# Minibinder design review: a CopG domain-containing protein from Aeropyrum

The target is a ribbon-helix-helix CopG domain-containing protein from the archaeon Aeropyrum.

Target sequence: MAKRRFGVSIPEDLAQRLDEASRRLGVERSRLVEKAVEALLEDYRHLLTRHSCSGIIIVSCPPRGEAEIATAVEKFRDIVAARLHSHTTGRCIEAIIVEGDSMRIAMLHRQLESVGCGARYISMPLHP

The site lies mainly on the target's β-strands and neighbouring loops, and the binder is a 63-residue miniprotein. All structures and binding effects described here are predicted by computation; none has been measured.

Starting binder sequence: RRRHRVYIEIFSPSMDPAQALRYLRELHRAALSGPAVDEDHLRSAFREFYRAVLDNDVTITRQ

Backbone model:
């Protein structure tokens, strides 16, 4: 299969971690990047293919991020089944149970990232 | 003595409190045993959520 060349710019500390992984695993950096891109695109294929799905978005924000989460949840109320959050620390850590249109779920995930939160979607078929 | 350590807000009419807590248990199991979750603060948060459920320190409301 033909290979296509392109360049990227990434933070220095990330590049150093990539170099160390390449050395430890005995795998060329280009192959590690290829595998990472494949994994990323497979994740996006799930999120970009319109379908009904369910899962949990794990959110971690600075303390003032709670207002941003509440705004996002209200905007995407149609796909939010439940919101679980804690008042125990200065961190804003929440689990948002989502069910519905996969595109709307992906939009919620991106909005949470855009306001500075760490957000991770875990696809989890909710068993009856 | 905190009475409201974990807040659960239910939006879906088809979701009941027991189902929401069951999904938290499944997430806790998956997150702690999976190779992809290695962030200590996420593990701690899930453990904290689960402990609050065991201690009955949960406030549940419907939205």
């Amino acid at each position: 299969m033909a290979k296509r060349r392109f360049g990227v710019s990434i933070p220095e500390d990330l590049a150093q971690r990539l170099d160390e992984a390449s050395r430890r695993l005995g795998v060329e950096r280009s192959r590690l990047v290829e595998k990472a891109v494949e994994a990323l695109l497979e994740d996006y294929r799930h999120l970009l293919t319109r379908h009904s799905c369910s899962g949990i978005i794990i959110v971690s924000c600075p303390p003032r991020g709670e207002a941003e989460i509440a705004t996002a949840v209200e905007k995407f109320r149609d796909i939010v089944a439940a919101r679980l959050h804690s008042h125990t620390t200065g961190r804003c850590i929440e689990a948002i149970i989502v069910e519905g249109d996969s595109m709307r779920i992906a939009m919620l995930h991106r909005q949470l990232e855009s306001v500075g939160c760490g957000a991770r979607y875990i696809s989890m078929p909710l068993h009856p | 003595r905190r009475r409201h350590r974990v807040y659960i807000e239910i939006f879906s009419p088809s979701m009941d409190p027991a189902q929401a807590l069951r999904y938290l248990r499944e997430l806790h199991r998956a997150a702690l045993s999976g190779p992809a979750v290695d962030e200590d603060h996420l593990r701690s948060a899930f453990r904290e959520f689960y402990r609050a459920v065991l201690d009955n320190d949960v406030t549940i409301t419907r939205q």

The binder's first strand pairs with the backbone of target R83 and H85, and the following loop sets binder F11 against target V73, R77 and V80. Binder helices 1 and 2 cover a hydrophobic surface that includes target I56, I58, L84, I93 and I97. Each trial mutates the parent sequence, meaning the best binder so far, and is judged against it.

## The hydrophobic surface and the binder loop

Trial 1 makes L27I in helix 1, and predicted binding stays about the same. Isoleucine rests against target I56 and I58 just as leucine does, suggesting that this patch accepts either branching pattern. The parent sequence keeps L27.

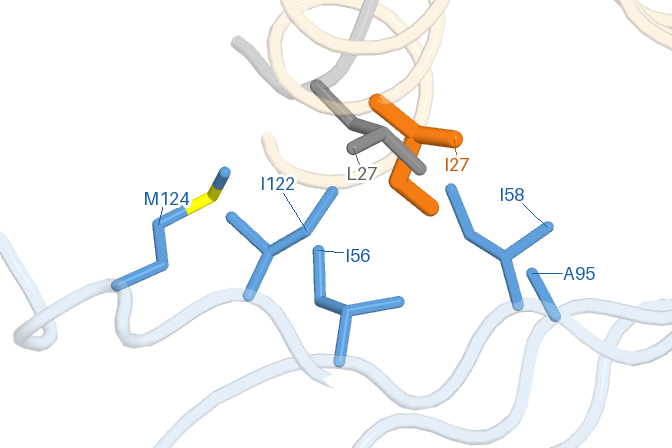
L27I near target I56 and I58, with the old side chain gray, the new one orange and target residues blue. Dashes in these pictures mark polar contacts in a single prediction; the text counts only contacts that most of the models share.

Trial 2 pairs F11L with E39N, both in loops, and the modelled interaction is essentially unchanged. Leucine gives up target V73 and A82 but retains R77 and V80, reaches R83 and preserves the backbone hydrogen bond to A81. Asparagine loses the glutamate's salt bridge to target R120, which appears dispensable. Neither mutation is kept.

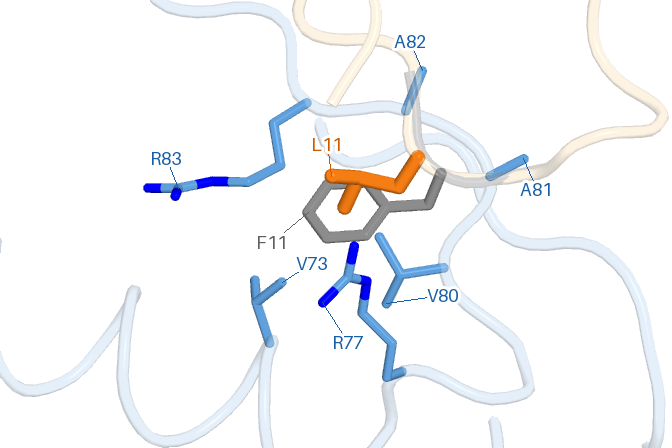
F11L among target V73, R77, V80 and R83.

In trial 3, F11T with F46S leaves the design about as likely to bind, by the model. Threonine trades the ring's nonpolar contacts for hydrogen bonds to the backbone of target V80 and A81, which may compensate. In helix 2, serine loses the phenylalanine's contact with target I58. The parent sequence stands.

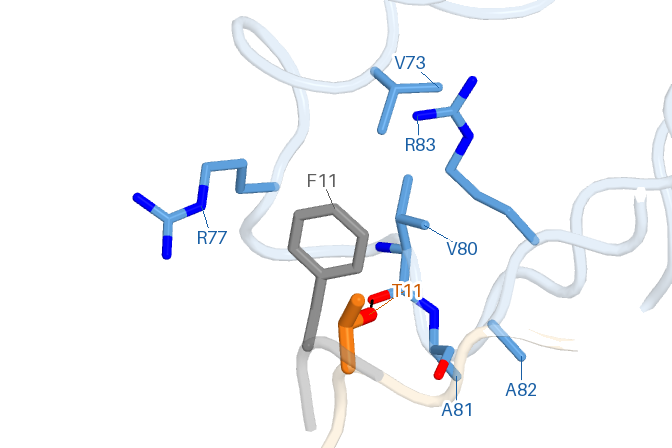
F11T beside target R77, V80 and A81.

## The paired strands

Trial 4 shortens a strand side chain with I8A, to little predicted effect on binding. Alanine still touches target L84, and binder V6 now meets that leucine too, perhaps making up for the lost bulk. I8 stays in the parent sequence.

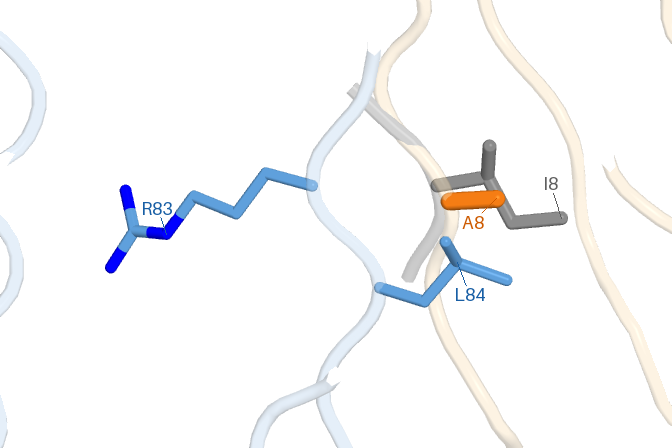
I8A opposite target R83 and L84.

Trial 5 combines Y7T and F46H and is predicted to improve binding. Tyrosine lies against target H85 and H87; threonine, a good strand former, keeps the backbone pairing with H85 and hydrogen bonds to H87. Histidine at binder position 46 loses the contact with target I58. Elsewhere, binder E9 gains a hydrogen bond to target H85, and binder F49 reaches target I93. Neither mutation can be credited alone, and both enter the parent sequence.

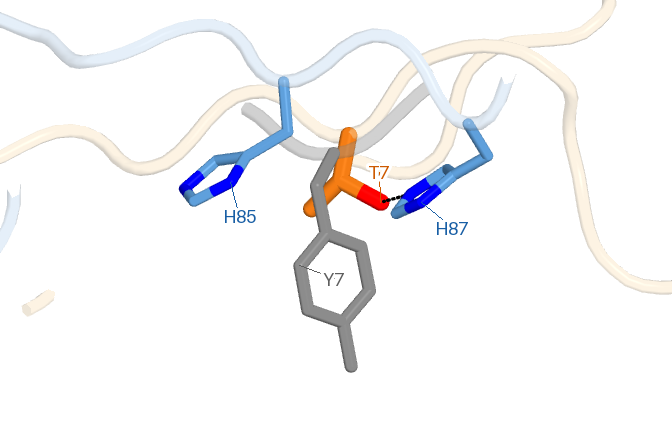
Y7T alongside target H85 and H87.

## Helix 1 and the strand side chains

With Y23Q in trial 6, the modelled interface deteriorates sharply. In the current parent sequence, this helix 1 tyrosine spreads across target S54, G55, I56, I97, M124 and L126 and hydrogen bonds to E99. Glutamine retains only target I97 and L126, adding a hydrogen bond to the backbone of P125. A flexible amide apparently cannot replace a broad ring with a polar tip. Y23 is retained.

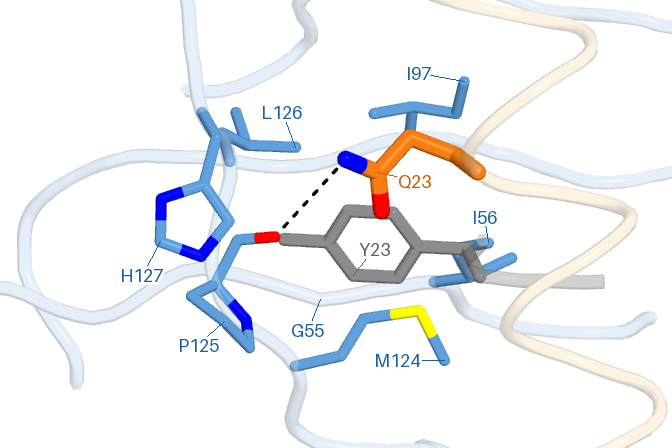
Y23Q near target G55, I56, I97, P125 and L126.

Trial 7, Y23E with F49Y, is expected to give a much weaker binder. Glutamate loses much of the Y23 footprint, including the bond to target E99, and instead hydrogen bonds to target H127. In helix 2, the new tyrosine keeps most of the phenylalanine's contacts and bonds to the backbone of target L84, I93 and A95. Trial 6 makes the loss of Y23 the likelier cause, though a cost from F49Y cannot be excluded. Both are discarded.

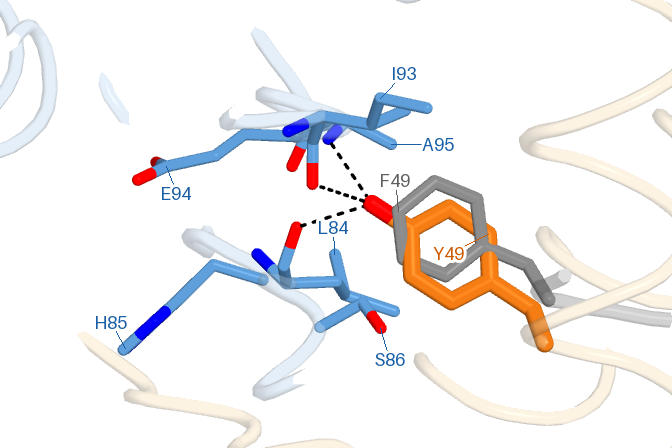
F49Y surrounded by target L84, H85, S86, I93, E94 and A95.

Trial 8 introduces E9G and I10V into the binder strand, and the modelled interaction gets far weaker. Glycine preserves the backbone pairing with target R83 but loses the salt bridge to it and the hydrogen bond to target H85. Binder position 10 only grazes target A81 and A82 with either residue. E9G is thus the more plausible cause, through lost contacts or because glycine's flexibility destabilizes the strand. Neither mutation is carried forward.

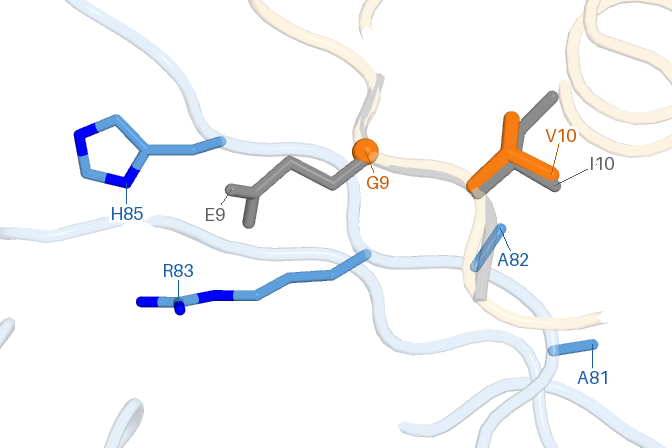
E9G and I10V across from target A81, A82, R83 and H85.

R5H and Y23L, in trial 9, are predicted to impair binding. Histidine maintains the binder loop's backbone bond to target H87 and also leans against that residue. Leucine holds target I97 and L126 but misses S54, G55, I56, M124 and E99. Hydrophobicity alone seems insufficient at binder position 23, although R5H may contribute to the result. The parent sequence is unchanged.

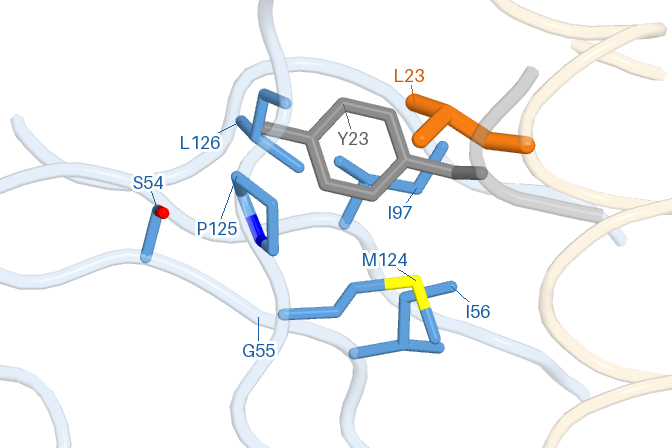
Y23L with target S54, G55, I56, I97, M124 and L126.

## The rim of the interface

Trial 10 tests F11L with R22E, and the modelled interface neither improves nor deteriorates appreciably. Leucine again releases target V73 and A82 and picks up R83, while binder position 22 merely brushes target L126 with either charge. Binder E9 also loses its salt bridge to target R83, hinting that this bridge alone does not explain trial 8. The mutations are not kept.

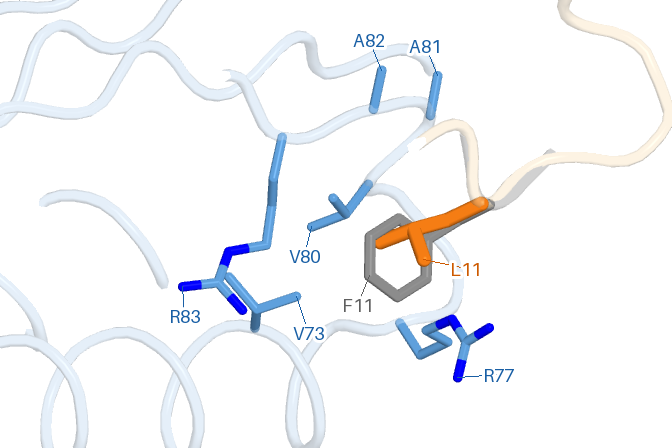
F11L next to target V73, R77, V80, A82 and R83.

Trial 11 places Q19R and E26T in helix 1, making the design more likely to bind, by the model. Glutamine has no stable partner, whereas the longer, positive arginine forms a salt bridge with target E99. Threonine keeps the glutamate's contact with target M124 but not L126. The new charge pair is the most apparent explanation, though it is not tested alone. Both mutations join the parent sequence.

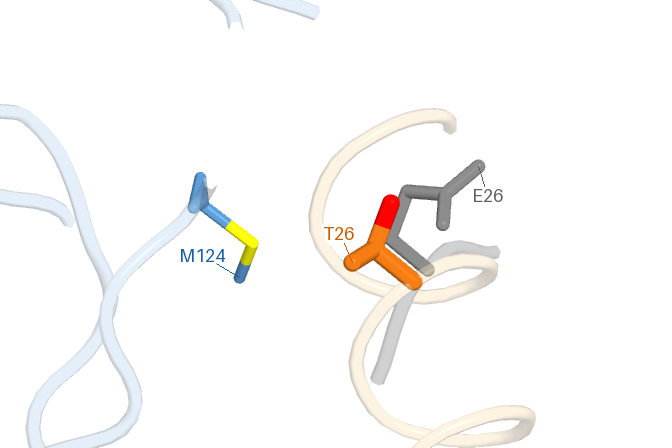
E26T beside target M124, with the old binder laid onto the new pose.

T7L, in trial 12, is expected to leave binding much as it is. Leucine gives up the hydrogen bond and contact with target H87 and settles against H85, with the backbone pairing intact. The pairing probably matters more here than the side chain, so the threonine's hydrogen bond is a doubtful explanation for trial 5. T7 remains.

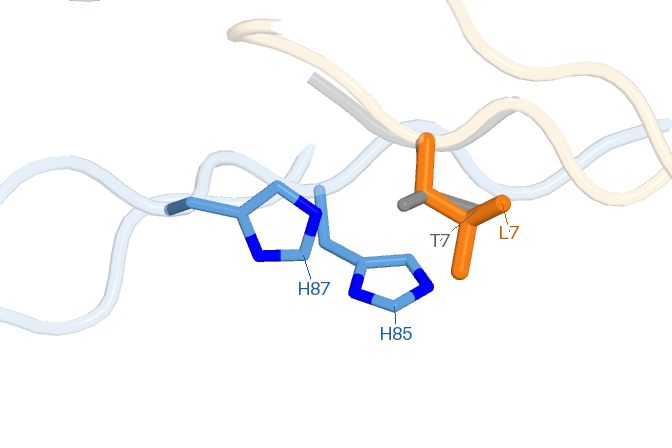
T7L facing target H85 and H87.

Trial 13 makes R19A and R22F, and the design is far less likely to bind, by the model. Alanine removes the salt bridge to target E99, and phenylalanine loses the contact that binder R22 now makes with target P128. Binder Y23 also slips away from target S54 and G55. Since position 22 tolerates glutamate in trial 10, losing R19 is the likelier cause, but phenylalanine could carry its own penalty. Both arginines stay.

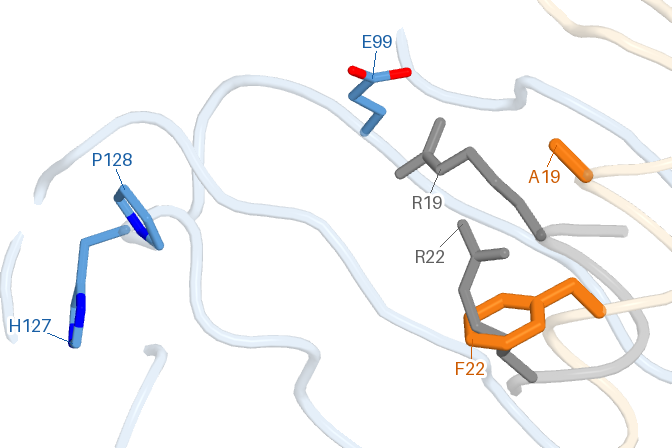
R19A and R22F near target E99, H127 and P128.

## The surface around target L84

In trial 14, F49K is predicted to impair binding severely. The helix 2 phenylalanine lies across target L84, H85, S86, I93, E94 and A95. Lysine keeps part of this footprint and hydrogen bonds to the backbone of target I93, but loses H85 and S86. Replacing a flat ring with a charged chain in a largely nonpolar spot probably costs more than that bond returns. The parent sequence keeps F49.

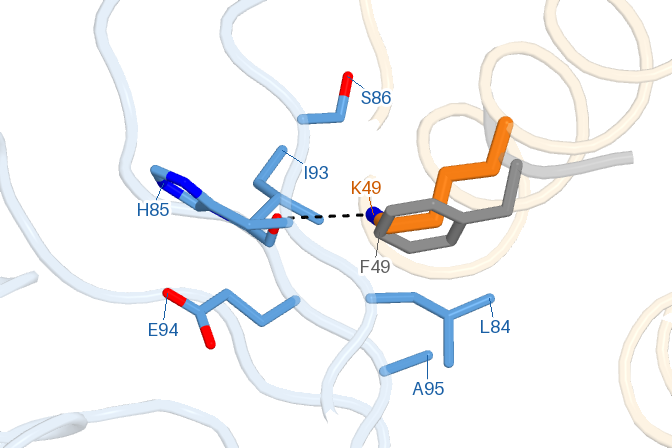
F49K among target L84, H85, S86, I93, E94 and A95.

Trial 15 enlarges a helix 1 side chain with A20V, and the modelled interaction gets stronger. Alanine scarcely reaches target I97, while valine sits against both L84 and I97. Its extra methyl groups likely fill space between these hydrophobic residues. Binder L27 also shifts from target I58 to I56. This single mutation accounts for the gain and enters the parent sequence.

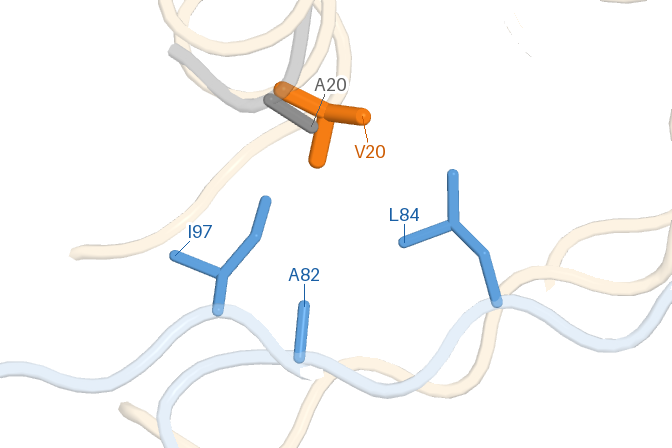
A20V near target A82, L84 and I97.

Trial 16 combines I8V and F11Y with no clear change in predicted binding. Valine maintains the contact with target L84, joined by binder V6 as in trial 4. Tyrosine reproduces the phenylalanine's contacts and adds target R83, so the site seems to have room for a hydroxyl. Neither mutation is adopted.

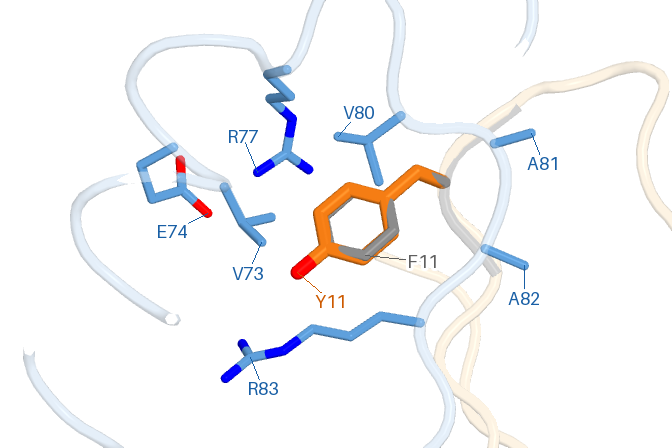
F11Y against target V73, R77, V80 and R83.

## The patch around target I56 and I122

With L24F and L27E in trial 17, the design is expected to be a weaker binder. Phenylalanine keeps target L84 and adds I56, but glutamate abandons the leucine's contacts with target I56 and I122. A carboxylate is probably ill suited to this nonpolar patch. The larger ring may also disturb the fit, since binder Y23 loses target S54 and binder E9 loses its salt bridge to target R83. Both leucines are retained.

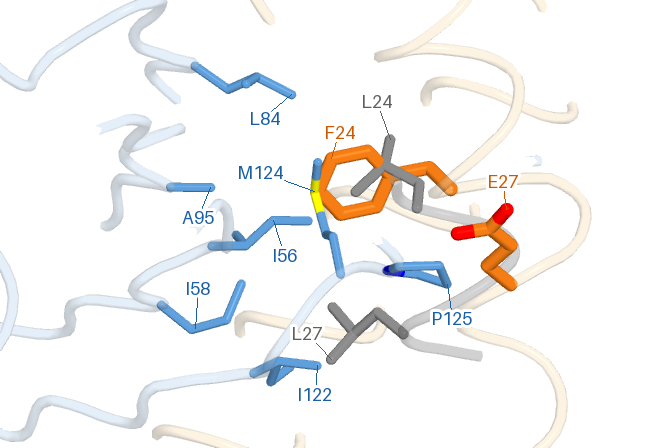
L24F and L27E by target I56, I58, L84 and I122.

Trial 18 makes F11Y and A30I, and the modelled interaction holds about level. Tyrosine touches the same target residues as phenylalanine. Alanine has no lasting target contact, and isoleucine only skims target I122 and M124, while binder L27 loses I122. The added bulk seems too peripheral to help, and the parent sequence stands.

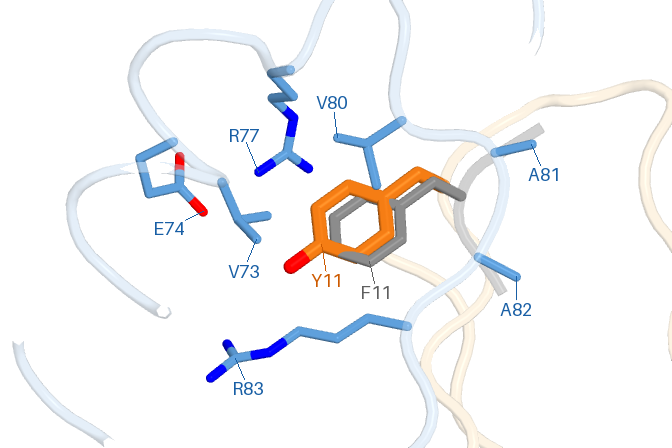
F11Y beside target V73, E74, R77 and V80.

## What the target wants from a binder

The best design overall comes from trial 15 and carries Y7T, Q19R, A20V, E26T and F46H. It is expected to be a much stronger binder than the starting design, and its interface is predicted with confidence.

Final binder sequence: RRRHRVTIEIFSPSMDPARVLRYLRTLHRAALSGPAVDEDHLRSAHREFYRAVLDNDVTITRQ

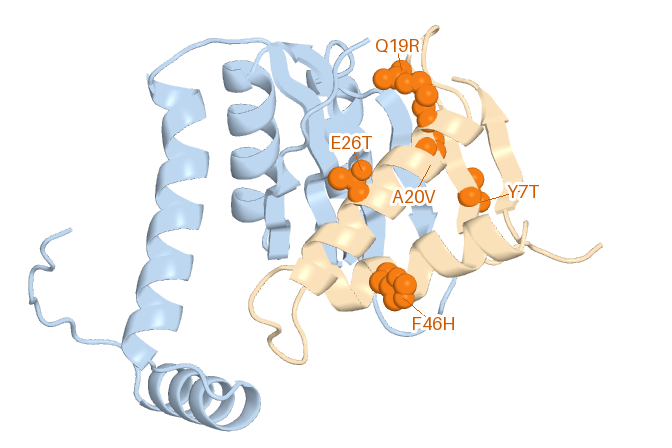
The whole final complex, with the target pale blue, the binder pale orange and side chains that differ from the start as orange spheres.

The predictions favor a binder whose backbone pairs with target A81, R83, H85 and H87 while its helices cover the adjacent hydrophobic surface. The clearest side-chain preferences are tyrosine at binder position 23, spanning target I56, I97 and M124 and bonding to E99, and phenylalanine at 49, lying between target L84 and I93. They also favor valine at binder position 20, against target L84 and I97. With less certainty, because the evidence rests on paired mutations, they favor arginine at binder position 19 for target E99, glutamate at 9 for target R83 and H85, and an aliphatic residue at 27.

Binder positions 7, 8, 11 and 46 tolerate varied side chains in the model. Predicted binding is best preserved by avoiding nonaromatic replacements for Y23, lysine at 49 and, probably, a negative charge at 27, glycine at 9 and loss of the positive charge at 19.